Interviewer: The target is the phosphocarrier protein HPr from Actinomycetota: MREEITITNPAGLHARPAAEFVKRAKASASNISVTANDKTVNAKSMLGILKLGATLGTTVTIEVDGDDAGEVLEDFRELLSEEG

The starting nanobody, numbered sequentially, is: QVQLQESGGGLVQPGSSLRLSCAASGFLFRLYDMHWVRQAPGKGPEWVSIISSDGGSTNYATSVKGRFSISRDNPSKTLYLQMNSLRPEDSAVYYCARGSIYASPPNWGEAFIKYRGQGTQVTVSS

This is the structural model for those sequences.
Amino acid sequence: MREEITITNPAGLHARPAAEFVKRAKASASNISVTANDKTVNAKSMLGILKLGATLGTTVTIEVDGDDAGEVLEDFRELLSEEG
Amino acid sequence: QVQLQESGGGLVQPGSSLRLSCAASGFLFRLYDMHWVRQAPGKGPEWVSIISSDGGSTNYATSVKGRFSISRDNPSKTLYLQMNSLRPEDSAVYYCARGSIYASPPNWGEAFIKYRGQGTQVTVSS
């Protein structure tokens, strides 16, 4: 399952949003990759996620291969668009 | 998409017990604190209880403490509220609500507005 999400969270994929993203990726048994800014990284790597440089307005492509792909993508969609 | 479905409500006499259930789907249930919130006709919503994501920590509104018990079963993605010694003032629609990703401290009002089910009616009447 693959989805493009444009980040509307002001923090981008940094700080708390990045930590929550990696936490959810690690809680899933699925294989998860994220592509942004001409880079593709493993969603379970905090360093990889931070190196994407994905900020407010960046469109990320998320690929989830596993049984929980729908739940994982829903959580990612929410955290990338959430602002407290 | 986040889905929550409450059940187990009904019409009961004072002093009775009911067990409410909340079936969750569309999100990683085990990662979220969960709340119960109730709303009587013509009144604002009233927080009832919270349970932590792992089930290890619970808290209750003073009005229900000692009578109600919140629990969860993460494998079945189900939240519960055991209600004992029911009183007429407990009559309300009961909602389960999922905690926000970024809430610290917990914000039951945001959970109720954004992440709740349709509710189940509890009526306590003689």
């Amino acid at each position: 399952m693959r989805e493009e999400i444009t980040i509307t969270n002001p923090a981008g994929l940094h700080a708390r949003p990045a930590a929550e993203f990696v936490k959810r990726a690690k809680a899933s048994a699925s294989n998860i990759s994220v592509t942004a800014n001409d880079k593709t990284v493993n969603a379970k790597s905090m360093l990889g996620i931070l190196k994407l440089g994905a900020t407010l307005g960046t469109t990320v492509t998320i690929e989830v291969d596993g049984d929980d792909a729908g739940e994982v993508l829903e959580d990612f969609r929410e955290l990338l668009s959430e602002e407290g | 998409q986040v889905q929550l479905q409450e059940s187990g409500g009904g019409l009961v006499q004072p002093g009775s017990s009911l067990r409410l259930s909340c079936a969750a789907s569309g999100f990683l249930f085990r990662l979220y604190d969960m709340h119960w919130v109730r709303q009587a006709p013509g009144k604002g919503p009233e927080w009832v209880s919270i349970i932590s994501s792992d089930g290890g920590s619970t808290n209750y509104a003073t009005s229900v403490k000692g009578r109600f018990s919140i629990s969860r079963d993460n494998p079945s993605k189900t939240l519960y509220l055991q209600m004992n010694s029911l009183r007429p003032e407990d009559s309300a629609v009961y909602y389960c609500a999922r905690g926000s990703i970024y809430a610290s401290p917990p914000n039951w009002g945001e959970a109720f507005i954004k992440y709740r089910g349709q509710g189940t009616q509890v009526t306590v009447s003689s």

Designer: Every structure and binding outcome here is computed, not measured.

Interviewer: In the binder's CDR1, Y32 hydrogen-bonds to target R24 and D75 and rests against D75. How would you categorise Y32N?

Designer: Affinity-reducing, by prediction. No reliable pose emerges, so its new contacts are unknown. Asparagine can form hydrogen bonds, but is probably too short to bridge both partners.

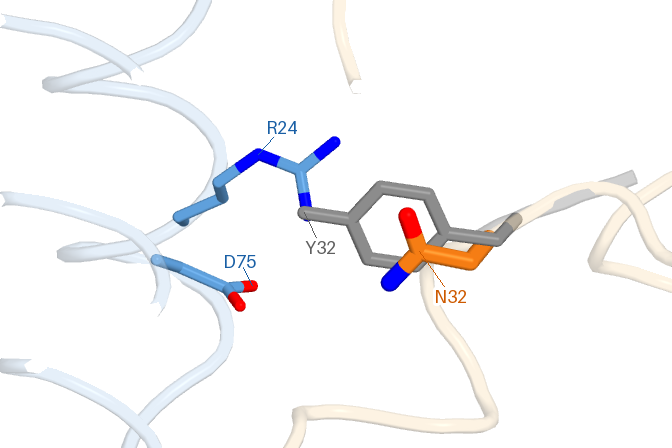
Y32N with target R24 and D75, showing the old side chain in gray, the new one in orange and target residues in blue. Dashes in these pictures mark polar contacts in a single prediction; the description keeps to bonds found in a majority of the models.

Interviewer: Binder Y102, in CDR3, lies against target R16, P17, E20, L79 and E82, and hydrogen-bonds to N9 and the L79 backbone. Is the binder worse after Y102N?

Designer: Yes, it is predicted to bind far worse. A small amide probably cannot cover the surface that the aromatic ring spans.

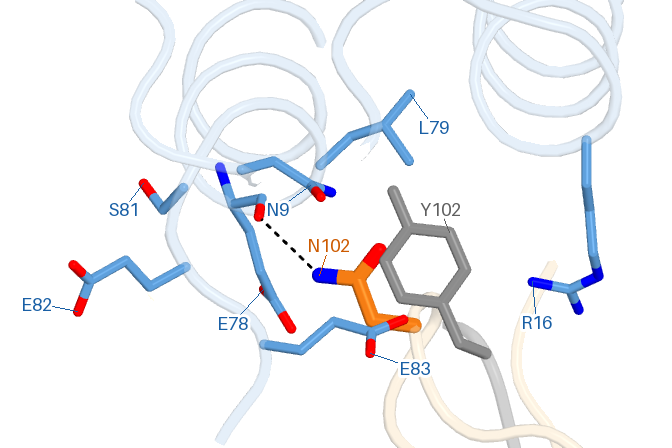
Y102N with target residues including N9, R16, L79 and E82.

Interviewer: Binder R30, in CDR1, hydrogen-bonds to the backbone of target A27. Is the R30I variant a stronger binder?

Designer: No, it is modelled as much weaker. Isoleucine's side chain cannot donate a hydrogen bond, which may explain part of the loss.

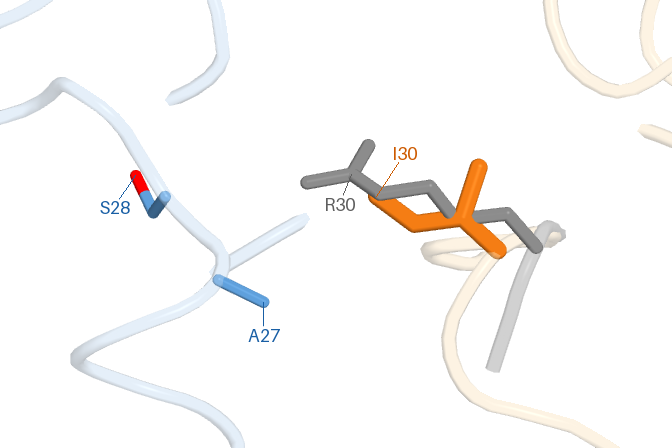
R30I with target A27 and S28.

Interviewer: In CDR3, binder R98 forms a salt bridge with target E78, while binder I101 nestles against target E20, R24, E78 and L79. Where does R98N with I101R fall?

Designer: It is predicted to reduce affinity sharply. The pair removes the bridging charge and puts a long, charged side chain in place of a compact hydrophobic one. Either edit could be responsible.

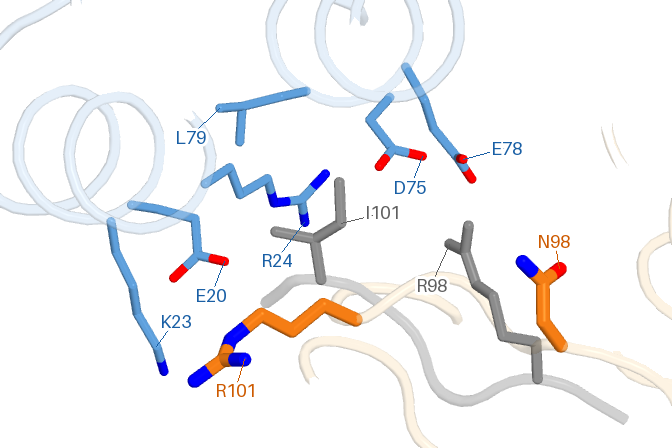
R98N and I101R with target residues including E20, R24, E78 and L79.

Interviewer: R30L with Y102F changes the binder side chains that hydrogen-bond to target A27 and N9. Is that worse than the incumbent, still the starting design?

Designer: Yes, far worse in the prediction. Phenylalanine keeps the ring without the hydroxyl, and leucine has no polar tip. Lost hydrogen bonds are a plausible cause, but this variant cannot apportion the effect.

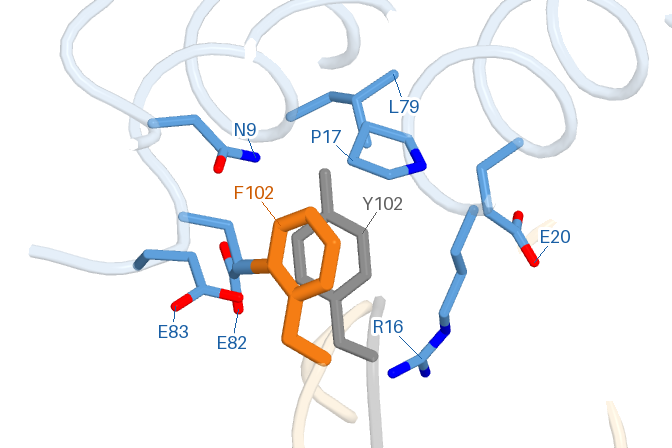
Y102F with target residues including N9, R16, P17 and L79.

Interviewer: I101L swaps in an isomer where the binder meets target E20, R24, E78 and L79. Does it bind more strongly?

Designer: No, the computed binding is much weaker. Size and hydrophobicity hardly change, so I infer that shape matters: isoleucine branches closer to the backbone than leucine does.

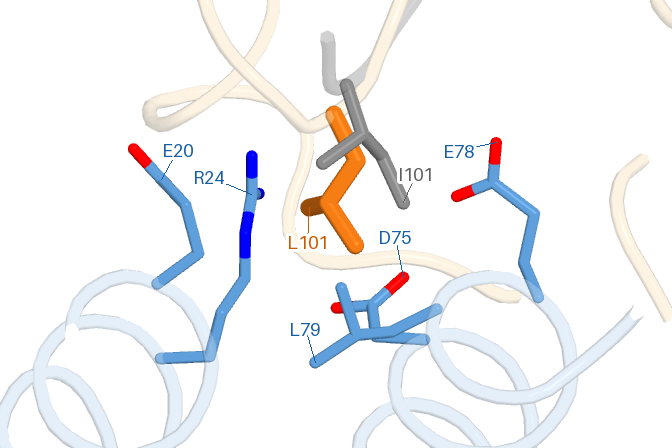
I101L with target E20, R24, D75, E78 and L79.

Interviewer: Binder L31, in CDR1, leans on target R24 and A27, beside binder R30 and its bond to A27. How do you classify R30Y with L31H?

Designer: As strongly affinity-reducing, according to the prediction. Two rigid rings may fit poorly against this stretch of target helix, though their separate effects are unknown.

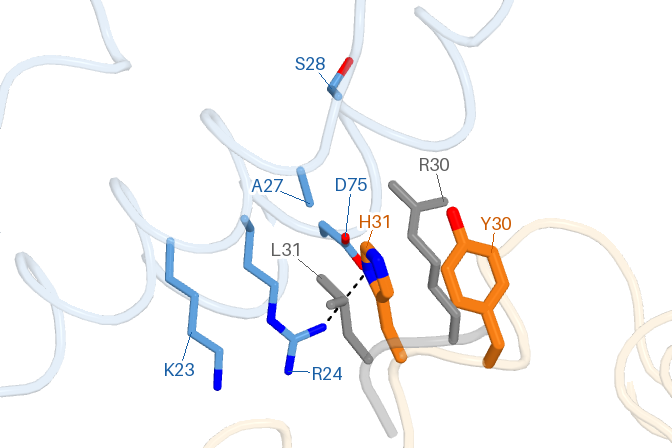
R30Y and L31H with target residues including K23, R24 and A27.

Interviewer: L31E changes that same contact with target R24 and A27, and comes with E110D, at a CDR3 position without a consistent target contact. Is this binder worse?

Designer: Yes, it is expected to bind far worse. Glutamate might seem a partner for target R24, but leucine probably suits the nonpolar surface of that arginine's stem and A27. A contribution from E110D remains possible.

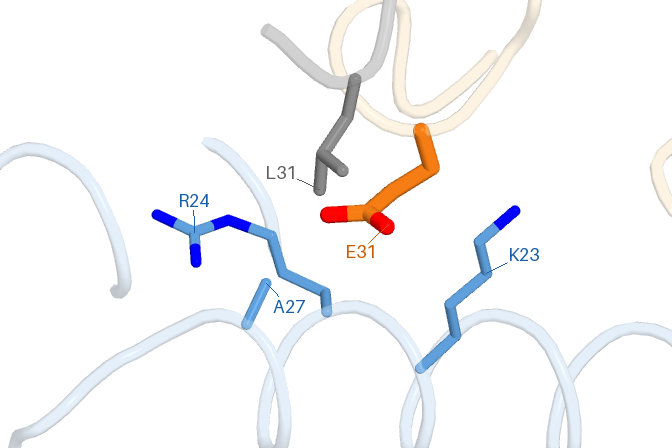
L31E with target K23, R24 and A27.

Interviewer: Y32N with I101L alters both the binder's hydrogen bonds to target R24 and D75 and its packing around target L79. Is the combination stronger?

Designer: No, it is predicted to be much weaker. Each edit is unfavorable alone, and nothing suggests that they compensate for each other.

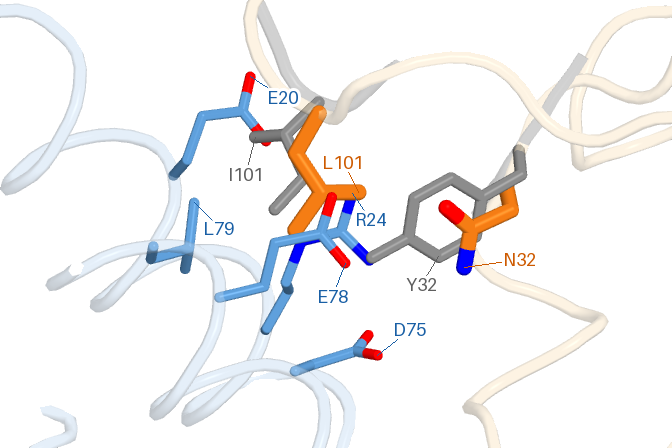
Y32N and I101L with target E20, R24, D75, E78 and L79.

Interviewer: How would you categorise R30L alone, replacing the binder's donor to the target A27 backbone?

Designer: Affinity-reducing in the model, though less severely than R30I. Both lose the donor, but leucine's branching may be easier to accommodate. Since R30L with Y102F fares worse still, the hydroxyl of binder Y102 probably contributes.

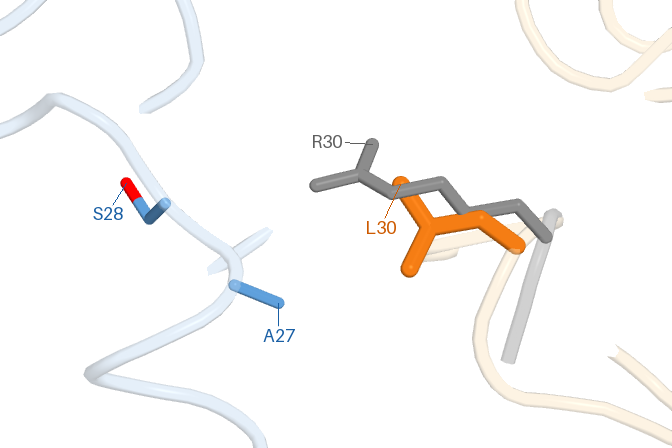
R30L with target A27 and S28.

Interviewer: Binder Y115, in CDR3, hydrogen-bonds to target E78 and E82 and lies against E78. Is the binder worse after Y115A?

Designer: Yes, predicted binding is far worse. A methyl group presumably replaces neither the ring's packing nor the hydroxyl's bonds. As with every variant so far, the pose is too uncertain to assign new contacts.

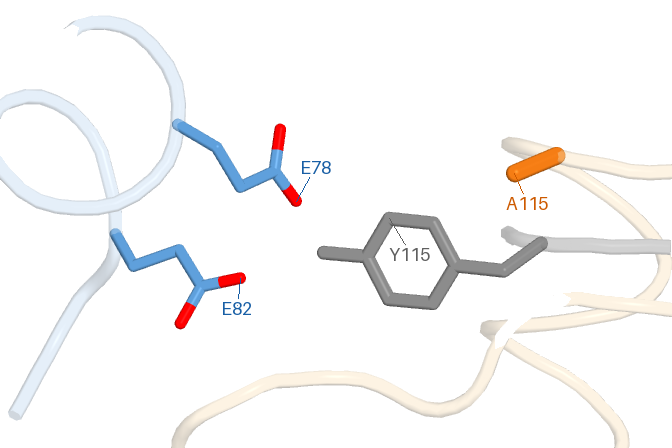
Y115A with target E78 and E82.

Interviewer: Binder L28, in CDR1, sits against target R24, E71, V72 and D75. Is the L28M variant a stronger binder?

Designer: Yes, it is predicted to be stronger, and becomes the incumbent. Methionine keeps those contacts, reaches target A27 and hydrogen-bonds through its own backbone to target D75. Its longer, unbranched side chain probably settles more easily between the target's helices.

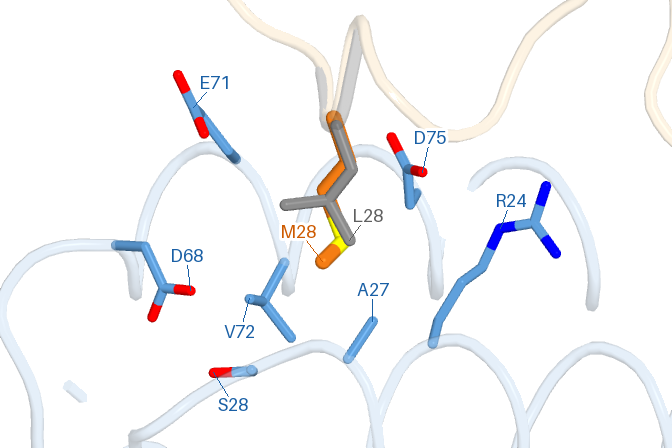
L28M with target residues including R24, A27, E71, V72 and D75.

Interviewer: In that incumbent's CDR1, G26 only grazes target E71 and E74, and binder R30 bonds to the target A27 backbone. Where does G26A with R30K fall?

Designer: It is affinity-enhancing by prediction, so both edits carry forward. Alanine still makes only marginal contact, while lysine keeps the hydrogen bond and also rests against target A27. That fits a preference for a flexible, positively charged donor, although neither edit can take sole credit.

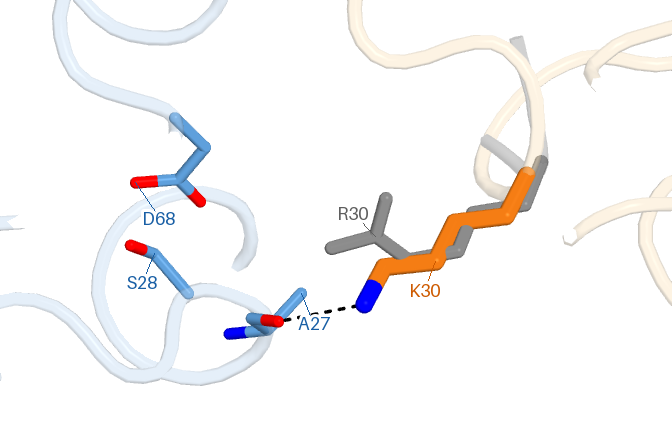
R30K with target A27, S28 and D68.

Interviewer: Binder A26 just brushes target E71 and E74. Is the binder worse after A26R than the incumbent is?

Designer: No, it is modelled to bind better, and takes over as incumbent. Arginine also scarcely touches those glutamates, so the contacts don't explain the gain. Longer-range attraction to their negative charges is one possibility.

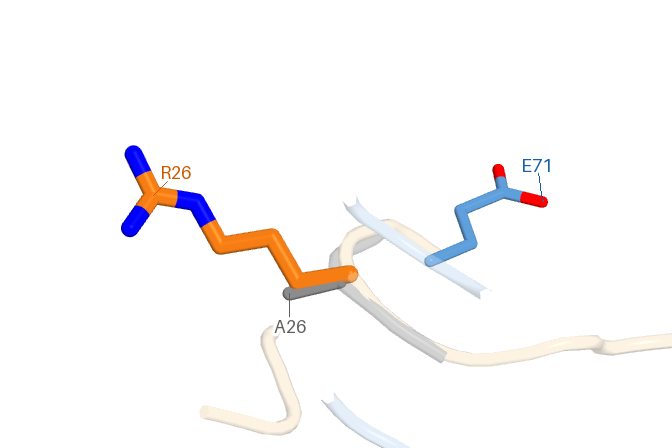
A26R with target E71.

Interviewer: Binder I101 still contacts target E20, R24, E78 and L79, and its backbone now hydrogen-bonds to target R16. Is the I101D variant stronger?

Designer: No, it is predicted to be much weaker, with no dependable pose. Aspartate probably gives up hydrophobic packing while bringing negative charge close to target E20 and E78.

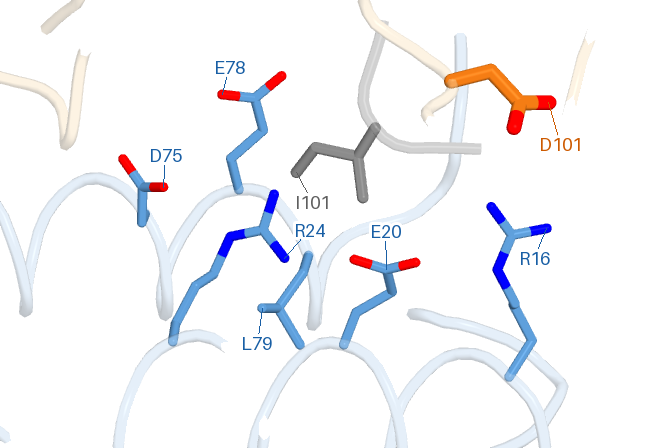
I101D laid onto the earlier design's pose, with target residues including R16, E20, E78 and L79.

Interviewer: How do you classify I101R alone, replacing the same isoleucine among target E20, R24, E78 and L79?

Designer: Strongly affinity-reducing in the prediction, again without a settled pose. Despite the nearby glutamates, arginine is probably too long and polar. Together with leucine and aspartate, it points to a site that selects for both shape and hydrophobicity.

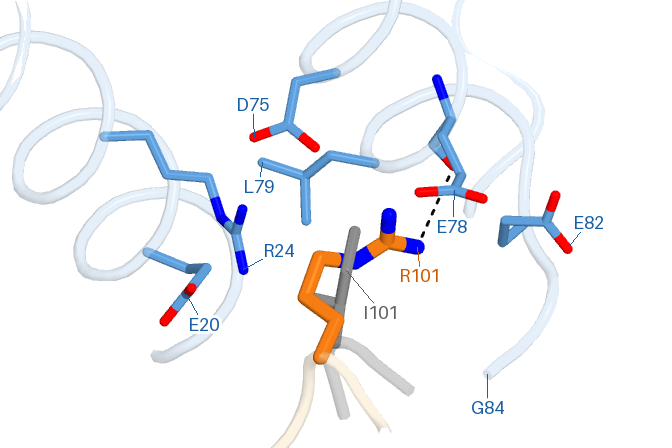
I101R with target residues including E20, R24, E78 and L79.

Interviewer: Binder R26 skims target E71 and E74. Binder Y102 now lies against target R16, P17, E20, L79 and E83, and bonds to the L79 backbone. Is the binder worse after R26G with Y102G?

Designer: Yes, it is expected to bind far worse, and its pose is uncertain. Losing the ring is the likelier main cause, given Y102N, but removing the arginine may add to it.

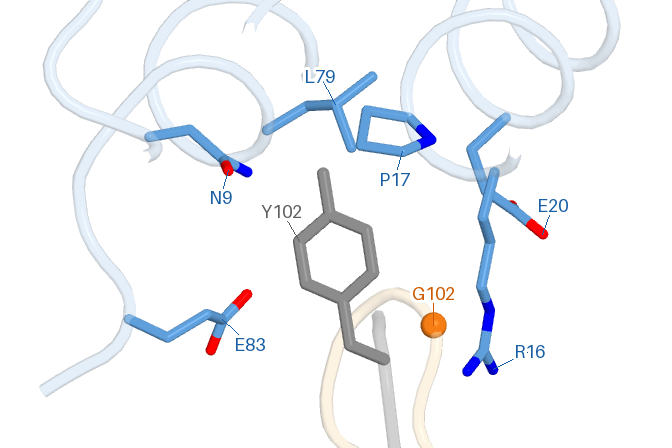
Y102G with target residues including R16, P17, E20, L79 and E83.

Interviewer: Which design ranks best overall?

Designer: The incumbent carrying G26R, L28M and R30K, which is predicted to bind far better than the start and has a confidently modelled interface: QVQLQESGGGLVQPGSSLRLSCAASRFMFKLYDMHWVRQAPGKGPEWVSIISSDGGSTNYATSVKGRFSISRDNPSKTLYLQMNSLRPEDSAVYYCARGSIYASPPNWGEAFIKYRGQGTQVTVSS

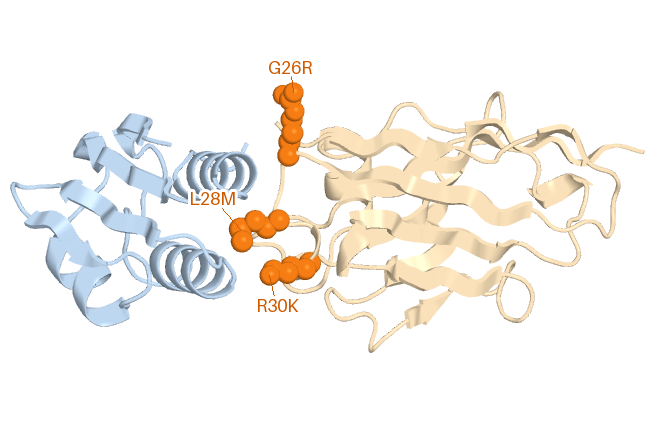
The whole final complex, with the target in pale blue, the binder in pale orange and side chains that differ from the start as orange spheres.

Interviewer: What does this target want from a binder?

Designer: The predictions favor close packing against its helices, supported by hydrogen bonds and positive charges. In the binder's CDR3, that means isoleucine at 101, tyrosine at 102 for its ring and probably its hydroxyl, and tyrosine at 115 facing target E78. In CDR1, they favor flexible methionine at 28, a long, positive donor such as lysine at 30, leucine at 31 and tyrosine at 32, plus arginine at the peripheral position 26. The evidence for position 31 comes only from paired edits.

The modelled interface also keeps salt bridges from binder K77 and R98 to target E71 and E78 respectively, though no variant isolates either. The predictions argue against shrinking the interface tyrosines, putting branched hydrophobic residues at 30, or giving position 101 a charge or even leucine's shape.